Biochemist: The target is a short-chain dehydrogenase from Bacillota, with this sequence: MAKHEFGIMTDAPQSGKRYDEYEPRKYDCISVDDDYVEGIAEKLGFIDFYWHTLSIKEKGLAYYGISLIPPCSLKAFIDVIDDIPELYELKGLLEKALSQNKWVIHYGL

The starting design is a 78-residue minibinder: SLRELLEKLEALEGFSKAEVGRLLDEFFEEMKAAGKLKFSDITEITQVLLKKFGNNPQNRKDILELMKRLSSKVKAAQ

This is the structural model for those sequences.
Amino acid sequence: MAKHEFGIMTDAPQSGKRYDEYEPRKYDCISVDDDYVEGIAEKLGFIDFYWHTLSIKEKGLAYYGISLIPPCSLKAFIDVIDDIPELYELKGLLEKALSQNKWVIHYGL
Amino acid sequence: SLRELLEKLEALEGFSKAEVGRLLDEFFEEMKAAGKLKFSDITEITQVLLKKFGNNPQNRKDILELMKRLSSKVKAAQ
Repeated sequence: MAKHEFGIMTDAPQSGKRYDEYEPRKYDCISVDDDYVEGIAEKLGFIDFYWHTLSIKEKGLAYYGISLIPPCSLKAFIDVIDDIPELYELKGLLEKALSQNKWVIHYGL
Repeated sequence: SLRELLEKLEALEGFSKAEVGRLLDEFFEEMKAAGKLKFSDITEITQVLLKKFGNNPQNRKDILELMKRLSSKVKAAQ
């Protein structure tokens, strides 16, 4: 049963730091079943994310890696999942991060 | 080690779900025993397998299934 994790970062990612470790408890992550992330992954393909570091800006989630989601991308992400009931916990987390102007970390598969 | 696994995968002449699965299981047990499981290794392994074998749709499906299984094991071991 594969899952992704999403958590709000208290502090913005550090320039020059590479995020490689699986630390979902550090960010009080929620878990999201891969089936639901798979269903929206293509729809996120126009949104800017950072893969592992602030030096690697890419479109869409790092599906088999770590995504750093900037506050400026959160509104678009929320809009993609706005009417998907199974993702309302994720939507709530993203809305909280947006309101606090904070980054979100994502652990893919 | 990750380098040793990647060298073995690059040396394969053809895709076998069973053989790749065995190599991944051996890698997992080696790294777990050494206390060196790293989530970022999943990314590199997936990229190597998809680049080498992913043009064939069945191989691609099998690779992604194997990598979902490995990822779940690595997360569970953390």

Where do they meet?

Structural biologist: The binder's third and fourth helices face a site made largely of target loops, including R18 to Y22, A62 to G65, and the terminal G108 and L109. Target strands add K3, E5, W51, I66 and Y107, and a helix supplies D34 and E38. All the structures and binding effects we discuss are computed, not measured.

Biochemist: Let's compare each variant with its parent, the best design up to that point. What does L64K do in helix 4?

Structural biologist: Predicted binding is much stronger. The leucine rests against target Y64, whereas the lysine forms salt bridges with target D34 and E38, and both packs against and hydrogen-bonds to target Y63. Binder K68 also picks up target A2. A long, positively charged side chain appears to suit this acidic patch beside an aromatic ring. This variant becomes the parent.

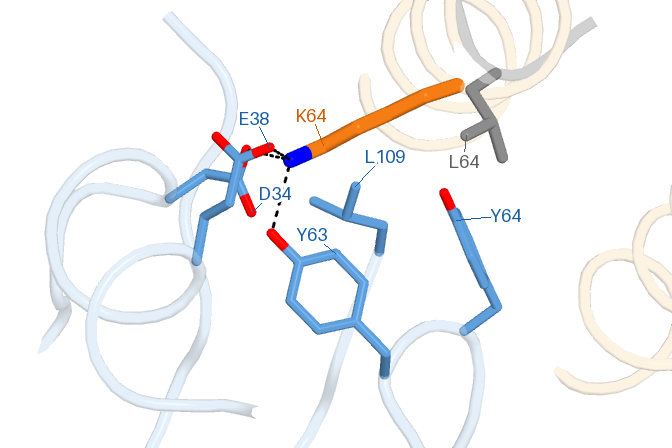
L64K near target D34, E38, Y63 and Y64, with the old side chain gray, the new one orange and target residues blue. Here and below, any dashes link polar atoms that lie close in one sampled model; the discussion ignores those that don't recur across predictions.

Biochemist: What about T43N, in helix 3?

Structural biologist: It makes predicted binding far weaker. The threonine hydrogen-bonds to target H52 and the backbone of Y64. Asparagine bonds to the target backbone at Y64 and I66, but only packs against H52, and binder K64 loses target Y63. I infer that the small, branched threonine fits this loop in a way that another polar residue need not.

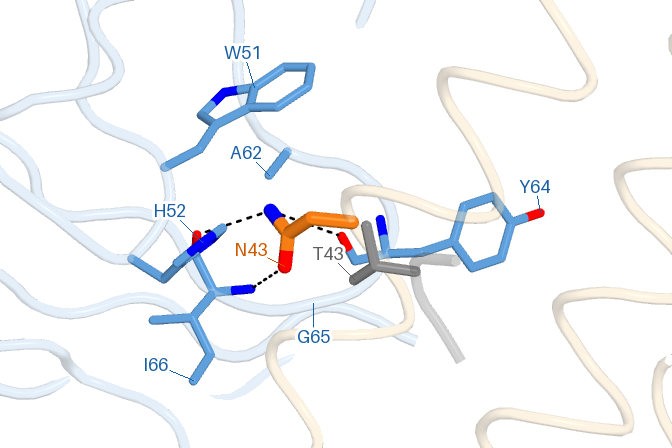
T43N beside target H52, Y64, G65 and I66.

Biochemist: And K68Y, in helix 4?

Structural biologist: The variant is predicted to bind more weakly. Tyrosine still lies against target A2 and L109, but cannot make the lysine's salt bridge to target D34. Binder K64 also loses target Y63, and binder S71 loses target L109, so the cost could come from the missing charge or from disturbed neighbors.

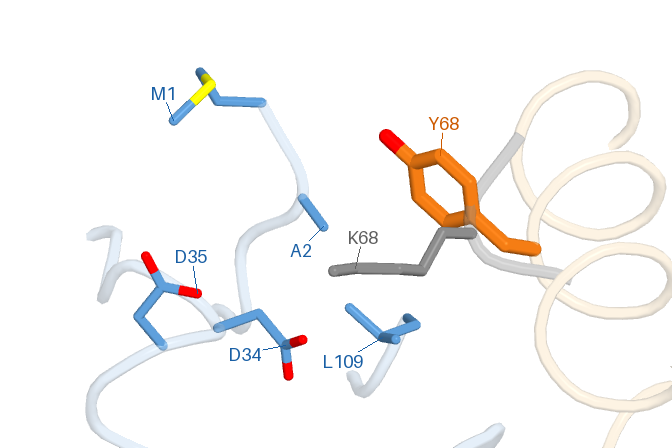
K68Y with target A2, D34, D35 and L109.

Biochemist: Further along that helix, how does K75I fare?

Structural biologist: Much weaker binding is predicted. The parent's lysine hydrogen-bonds to the target backbone at K3 and G108, pairs with target E5 and lies against target Y22. Isoleucine has no amino group for those polar interactions, which probably matters, but the variant cannot be placed reliably on the target, so its contacts are unknown.

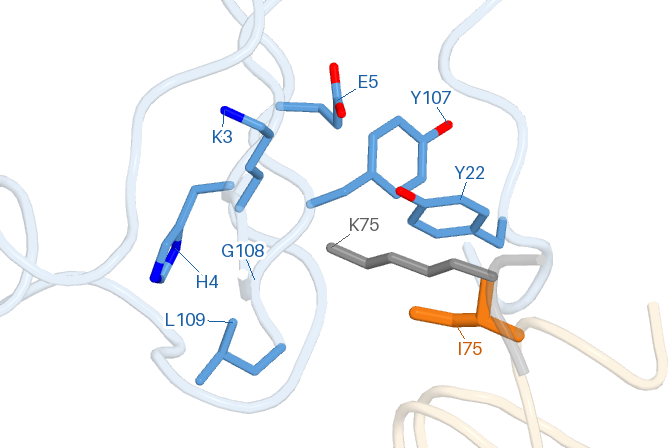
K75I among target K3, E5, Y22 and G108.

Biochemist: What happens with S72I/K75W, both in helix 4?

Structural biologist: Predicted binding is far weaker here too, and no dependable bound arrangement emerges. In the parent, S72 only grazes target A2, while K75 ties together target K3, E5 and G108. Losing that lysine is a plausible cause, although the paired edits leave the share of S72I unknown.

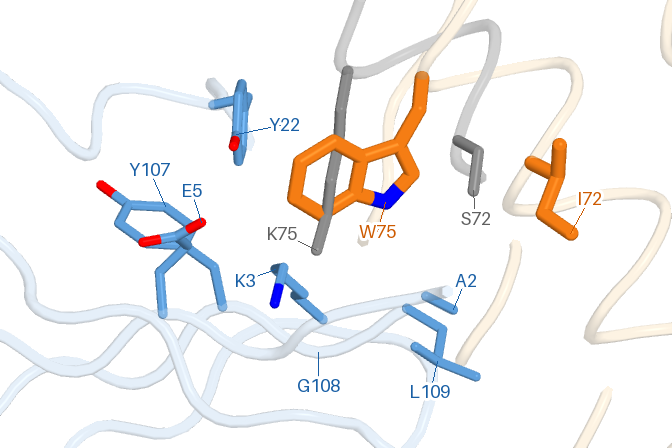
S72I/K75W with target A2, K3, E5, Y22 and G108.

Biochemist: How about Q58E/K64M, in the same helix?

Structural biologist: This pair greatly weakens predicted binding. Binder position 58 has no lasting contact with the target as either residue. Methionine at 64 gives up target D34, E38 and Y63 and settles against target Y64, as the starting leucine does. Binder K68 gains a salt bridge to target E38, apparently without compensating. That fits a preference for positive charge at 64, though Q58E may contribute.

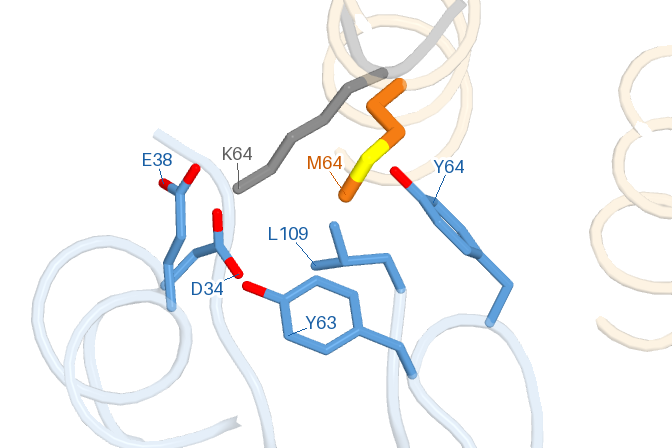
K64M near target D34, E38, Y63 and Y64.

Biochemist: What does M67L do, also in helix 4?

Structural biologist: Predicted binding is weaker. Both methionine and leucine lie against target Y64. Leucine is shorter and branched, but the contacts do not explain the difference.

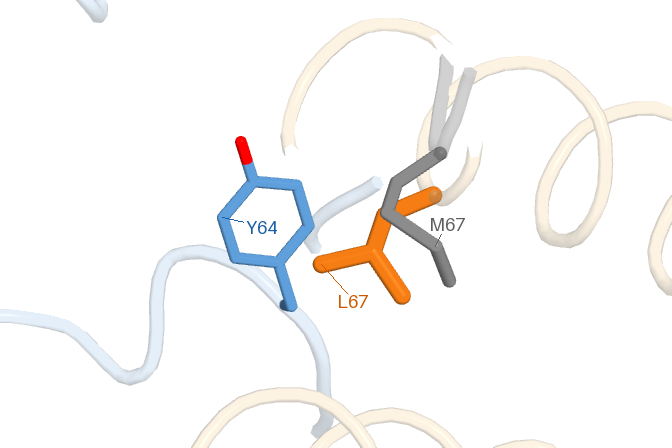
M67L beside target Y64.

Biochemist: And K64N/S71A, on that helix?

Structural biologist: The prediction is for much weaker binding, with no trustworthy placement of the binder. In the parent, K64 engages target D34, E38 and Y63, and S71 touches target L109. Short, neutral asparagine cannot form salt bridges, and alanine lacks serine's hydroxyl. I suspect the lost charge, but the edits cannot be separated here.

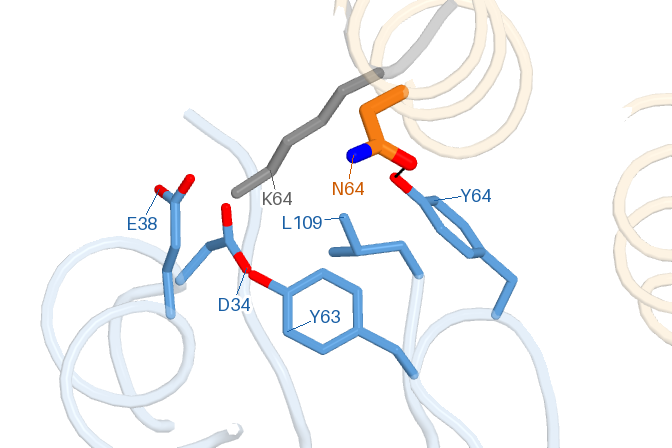
K64N with target D34, E38, Y63 and Y64.

Biochemist: Back in helix 3, what about T46A?

Structural biologist: It strengthens predicted binding. Alanine sits against target Y64, as threonine does. Nearby, binder S40 gains target H52 and binder T43 gains target W51, although binder K68 loses its salt bridge to target D34 and binder K38 approaches the similarly charged target R18. Alanine is small and favors helices, so it may help this one seat better. The parent now carries T46A/L64K.

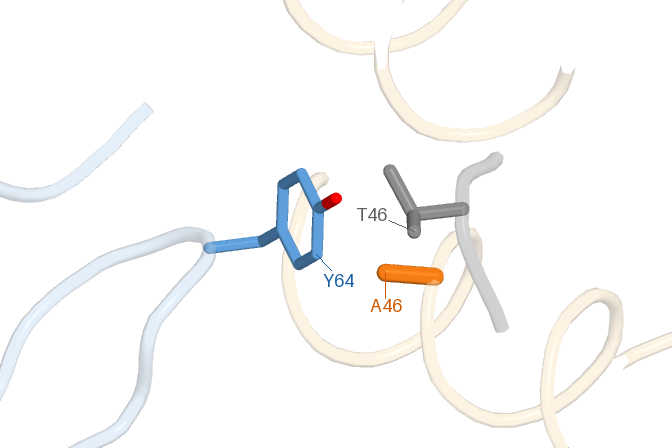
T46A beside target Y64.

Biochemist: How does L37F/M67L compare, with one edit in a loop and one in helix 4?

Structural biologist: Together they give stronger predicted binding. Binder L37 just brushes target E21, and F37 brushes both D20 and E21. Position 67 stays against target Y64, while binder I42 gains a contact with target L109 and binder K64 loses one. Since M67L alone is unfavorable in the earlier parent, L37F may be helping, but T46A is now present too, and L37F is never seen alone. Both edits are carried forward.

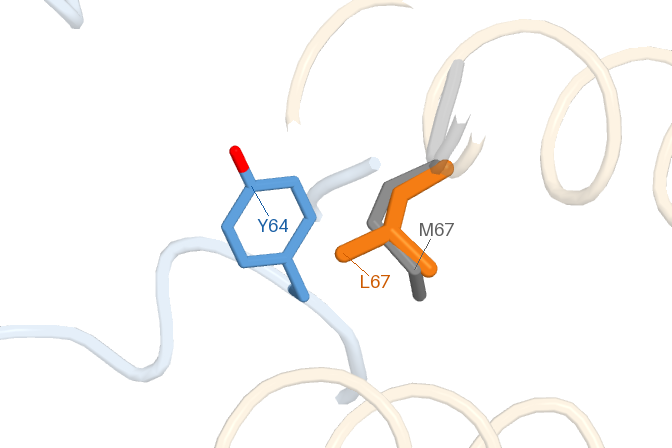
M67L with target Y64.

Biochemist: What about K38H/K75I, in that loop and helix 4?

Structural biologist: Binding is predicted to be far weaker. Histidine at 38 keeps the contact with target D20 and removes the like-charge pairing with target R18. Isoleucine at 75 still touches target Y22, but the bonds to target K3, E5 and G108 vanish. Binder I42 and S71 also lose target L109. Taken with K75I alone, this suggests that hydrophobic contact cannot replace the lysine's polar network.

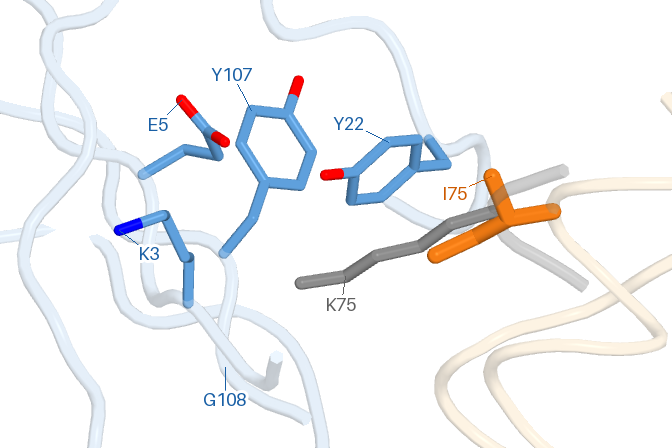
K75I near target K3, E5, Y22 and G108.

Biochemist: And F39Q, in helix 3?

Structural biologist: That sharply weakens predicted binding. The phenylalanine nestles among target Y22, G65, I66, Y107, G108 and L109. Glutamine keeps the backbone hydrogen bond to target D20, but of that pocket it retains only Y22 and I66. New hydrogen bonds elsewhere, including binder T43 to target H52, apparently do not make up for a polar side chain replacing the ring.

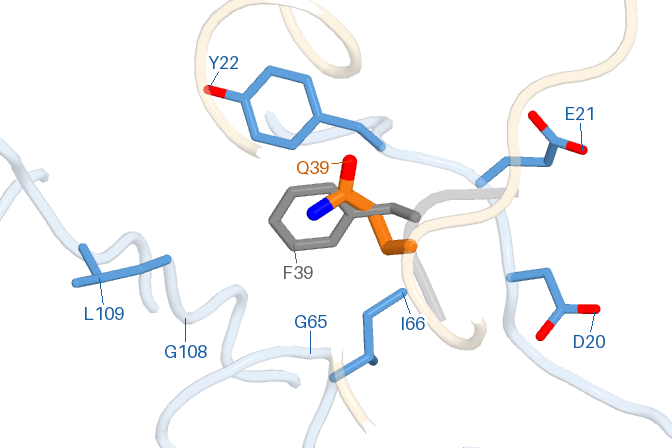
F39Q among target D20, Y22, G65, I66, G108 and L109.

Biochemist: What comes of T43F/Q47W, on the same helix?

Structural biologist: Weaker predicted binding. Phenylalanine at 43 touches target W51, H52 and Y64, but the threonine's hydrogen bond to the Y64 backbone is gone. Binder Q47 skims target W51, whereas W47 finds no steady partner. The added bulk seems to offer little, even with a new salt bridge from binder E44 to target R18, though either edit could be responsible.

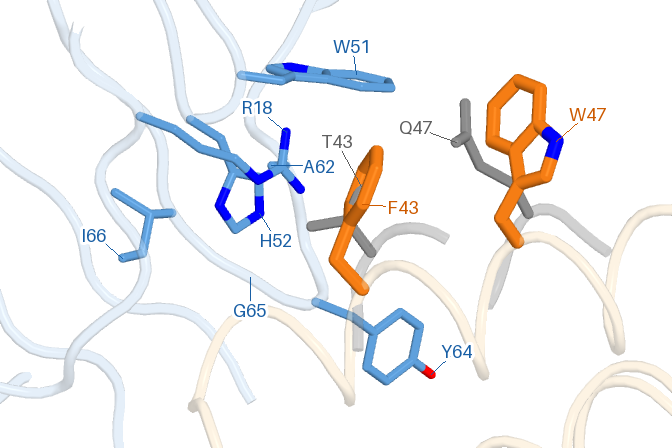
T43F/Q47W with target R18, W51, H52 and Y64.

Biochemist: How does F39L fare?

Structural biologist: It is predicted to bind more weakly than the parent. Leucine keeps the backbone bond to target D20 and touches target Y22, I66 and Y107, but no longer reaches G65, G108 or L109. The penalty is smaller than with glutamine, suggesting that hydrophobicity helps and the larger ring fills the pocket better.

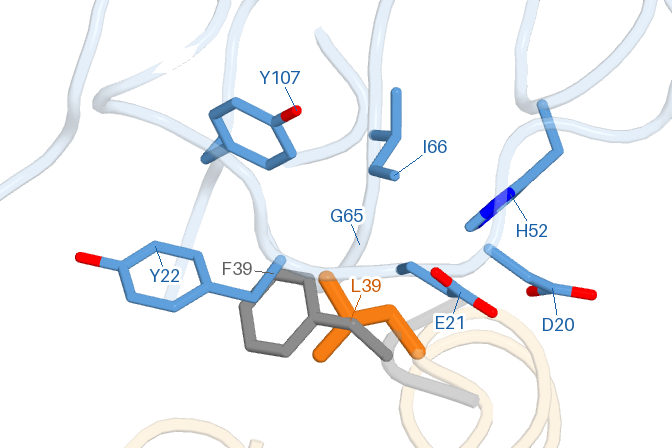
F39L among target D20, Y22, G65, I66 and Y107.

Biochemist: What about L50D, further along helix 3?

Structural biologist: Predicted binding is essentially unchanged, and the parent stays. Leucine makes only glancing contact with target Y64, and aspartate has no consistent target contact. Binder I42 loses target L109 without evident cost. Position 50 seems peripheral enough to tolerate a charge.

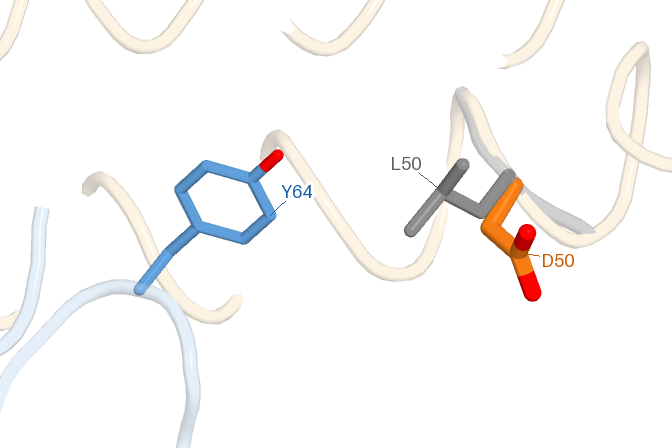
L50D near target Y64.

Biochemist: And S40V/K68R, across helices 3 and 4?

Structural biologist: The pair weakens predicted binding. Valine still touches target D20, but loses serine's hydrogen bonds to it and the contact with target H52. Binder F39 loses its backbone bond to D20 as well. Arginine at 68 keeps target A2 and L109 and adds salt bridges to target D34 and D35. The losses around D20 may outweigh those gains, but neither edit is isolated.

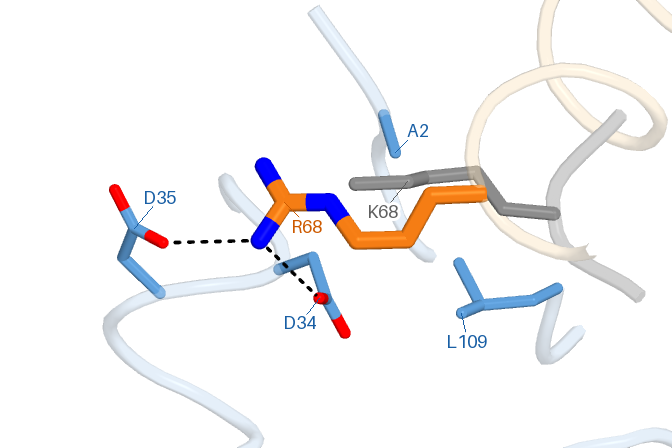
K68R with target A2, D34, D35 and L109.

Biochemist: Which design ranks highest overall?

Structural biologist: The one carrying L37F/T46A/L64K/M67L. Its interface is modelled with confidence, and its predicted binding is much stronger than the starting design's. Its sequence is: SLRELLEKLEALEGFSKAEVGRLLDEFFEEMKAAGKFKFSDITEIAQVLLKKFGNNPQNRKDIKELLKRLSSKVKAAQ

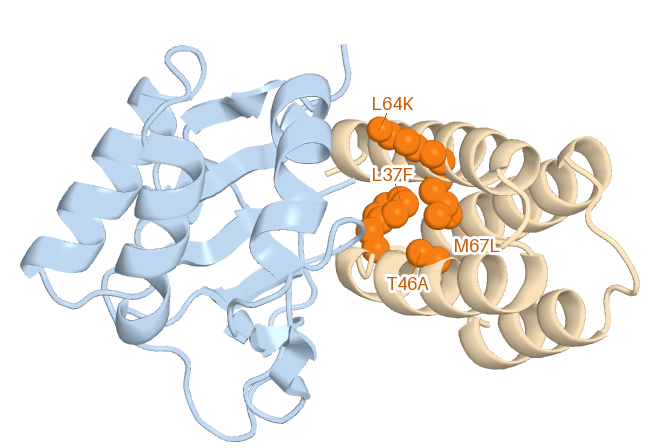
The whole final complex, with the target pale blue, the binder pale orange and side chains that differ from the start as orange spheres.

Biochemist: So what does this target want from a binder?

Structural biologist: The predictions favor three main anchors. Phenylalanine at binder position 39 fills the pocket around target Y22, I66 and L109. Lysine at 64 meets the target's acidic D34 and E38, and lysine at 75 joins target E5 to the backbone at K3 and G108.

Around them, the predictions favor small side chains on helix 3: threonine at 43 to bond with the target backbone, alanine at 46 against target Y64, and probably serine at 40 to bond with target D20. Lysine is preferred to tyrosine at binder position 68, and binder F37 and L67 are supported only as a pair.

They argue against neutral replacements at binder positions 64 and 75, a smaller or polar residue at 39, and asparagine or probably a bulky ring at 43. Extra hydrogen bonds or salt bridges elsewhere do not restore predicted binding in the variants that lose those features.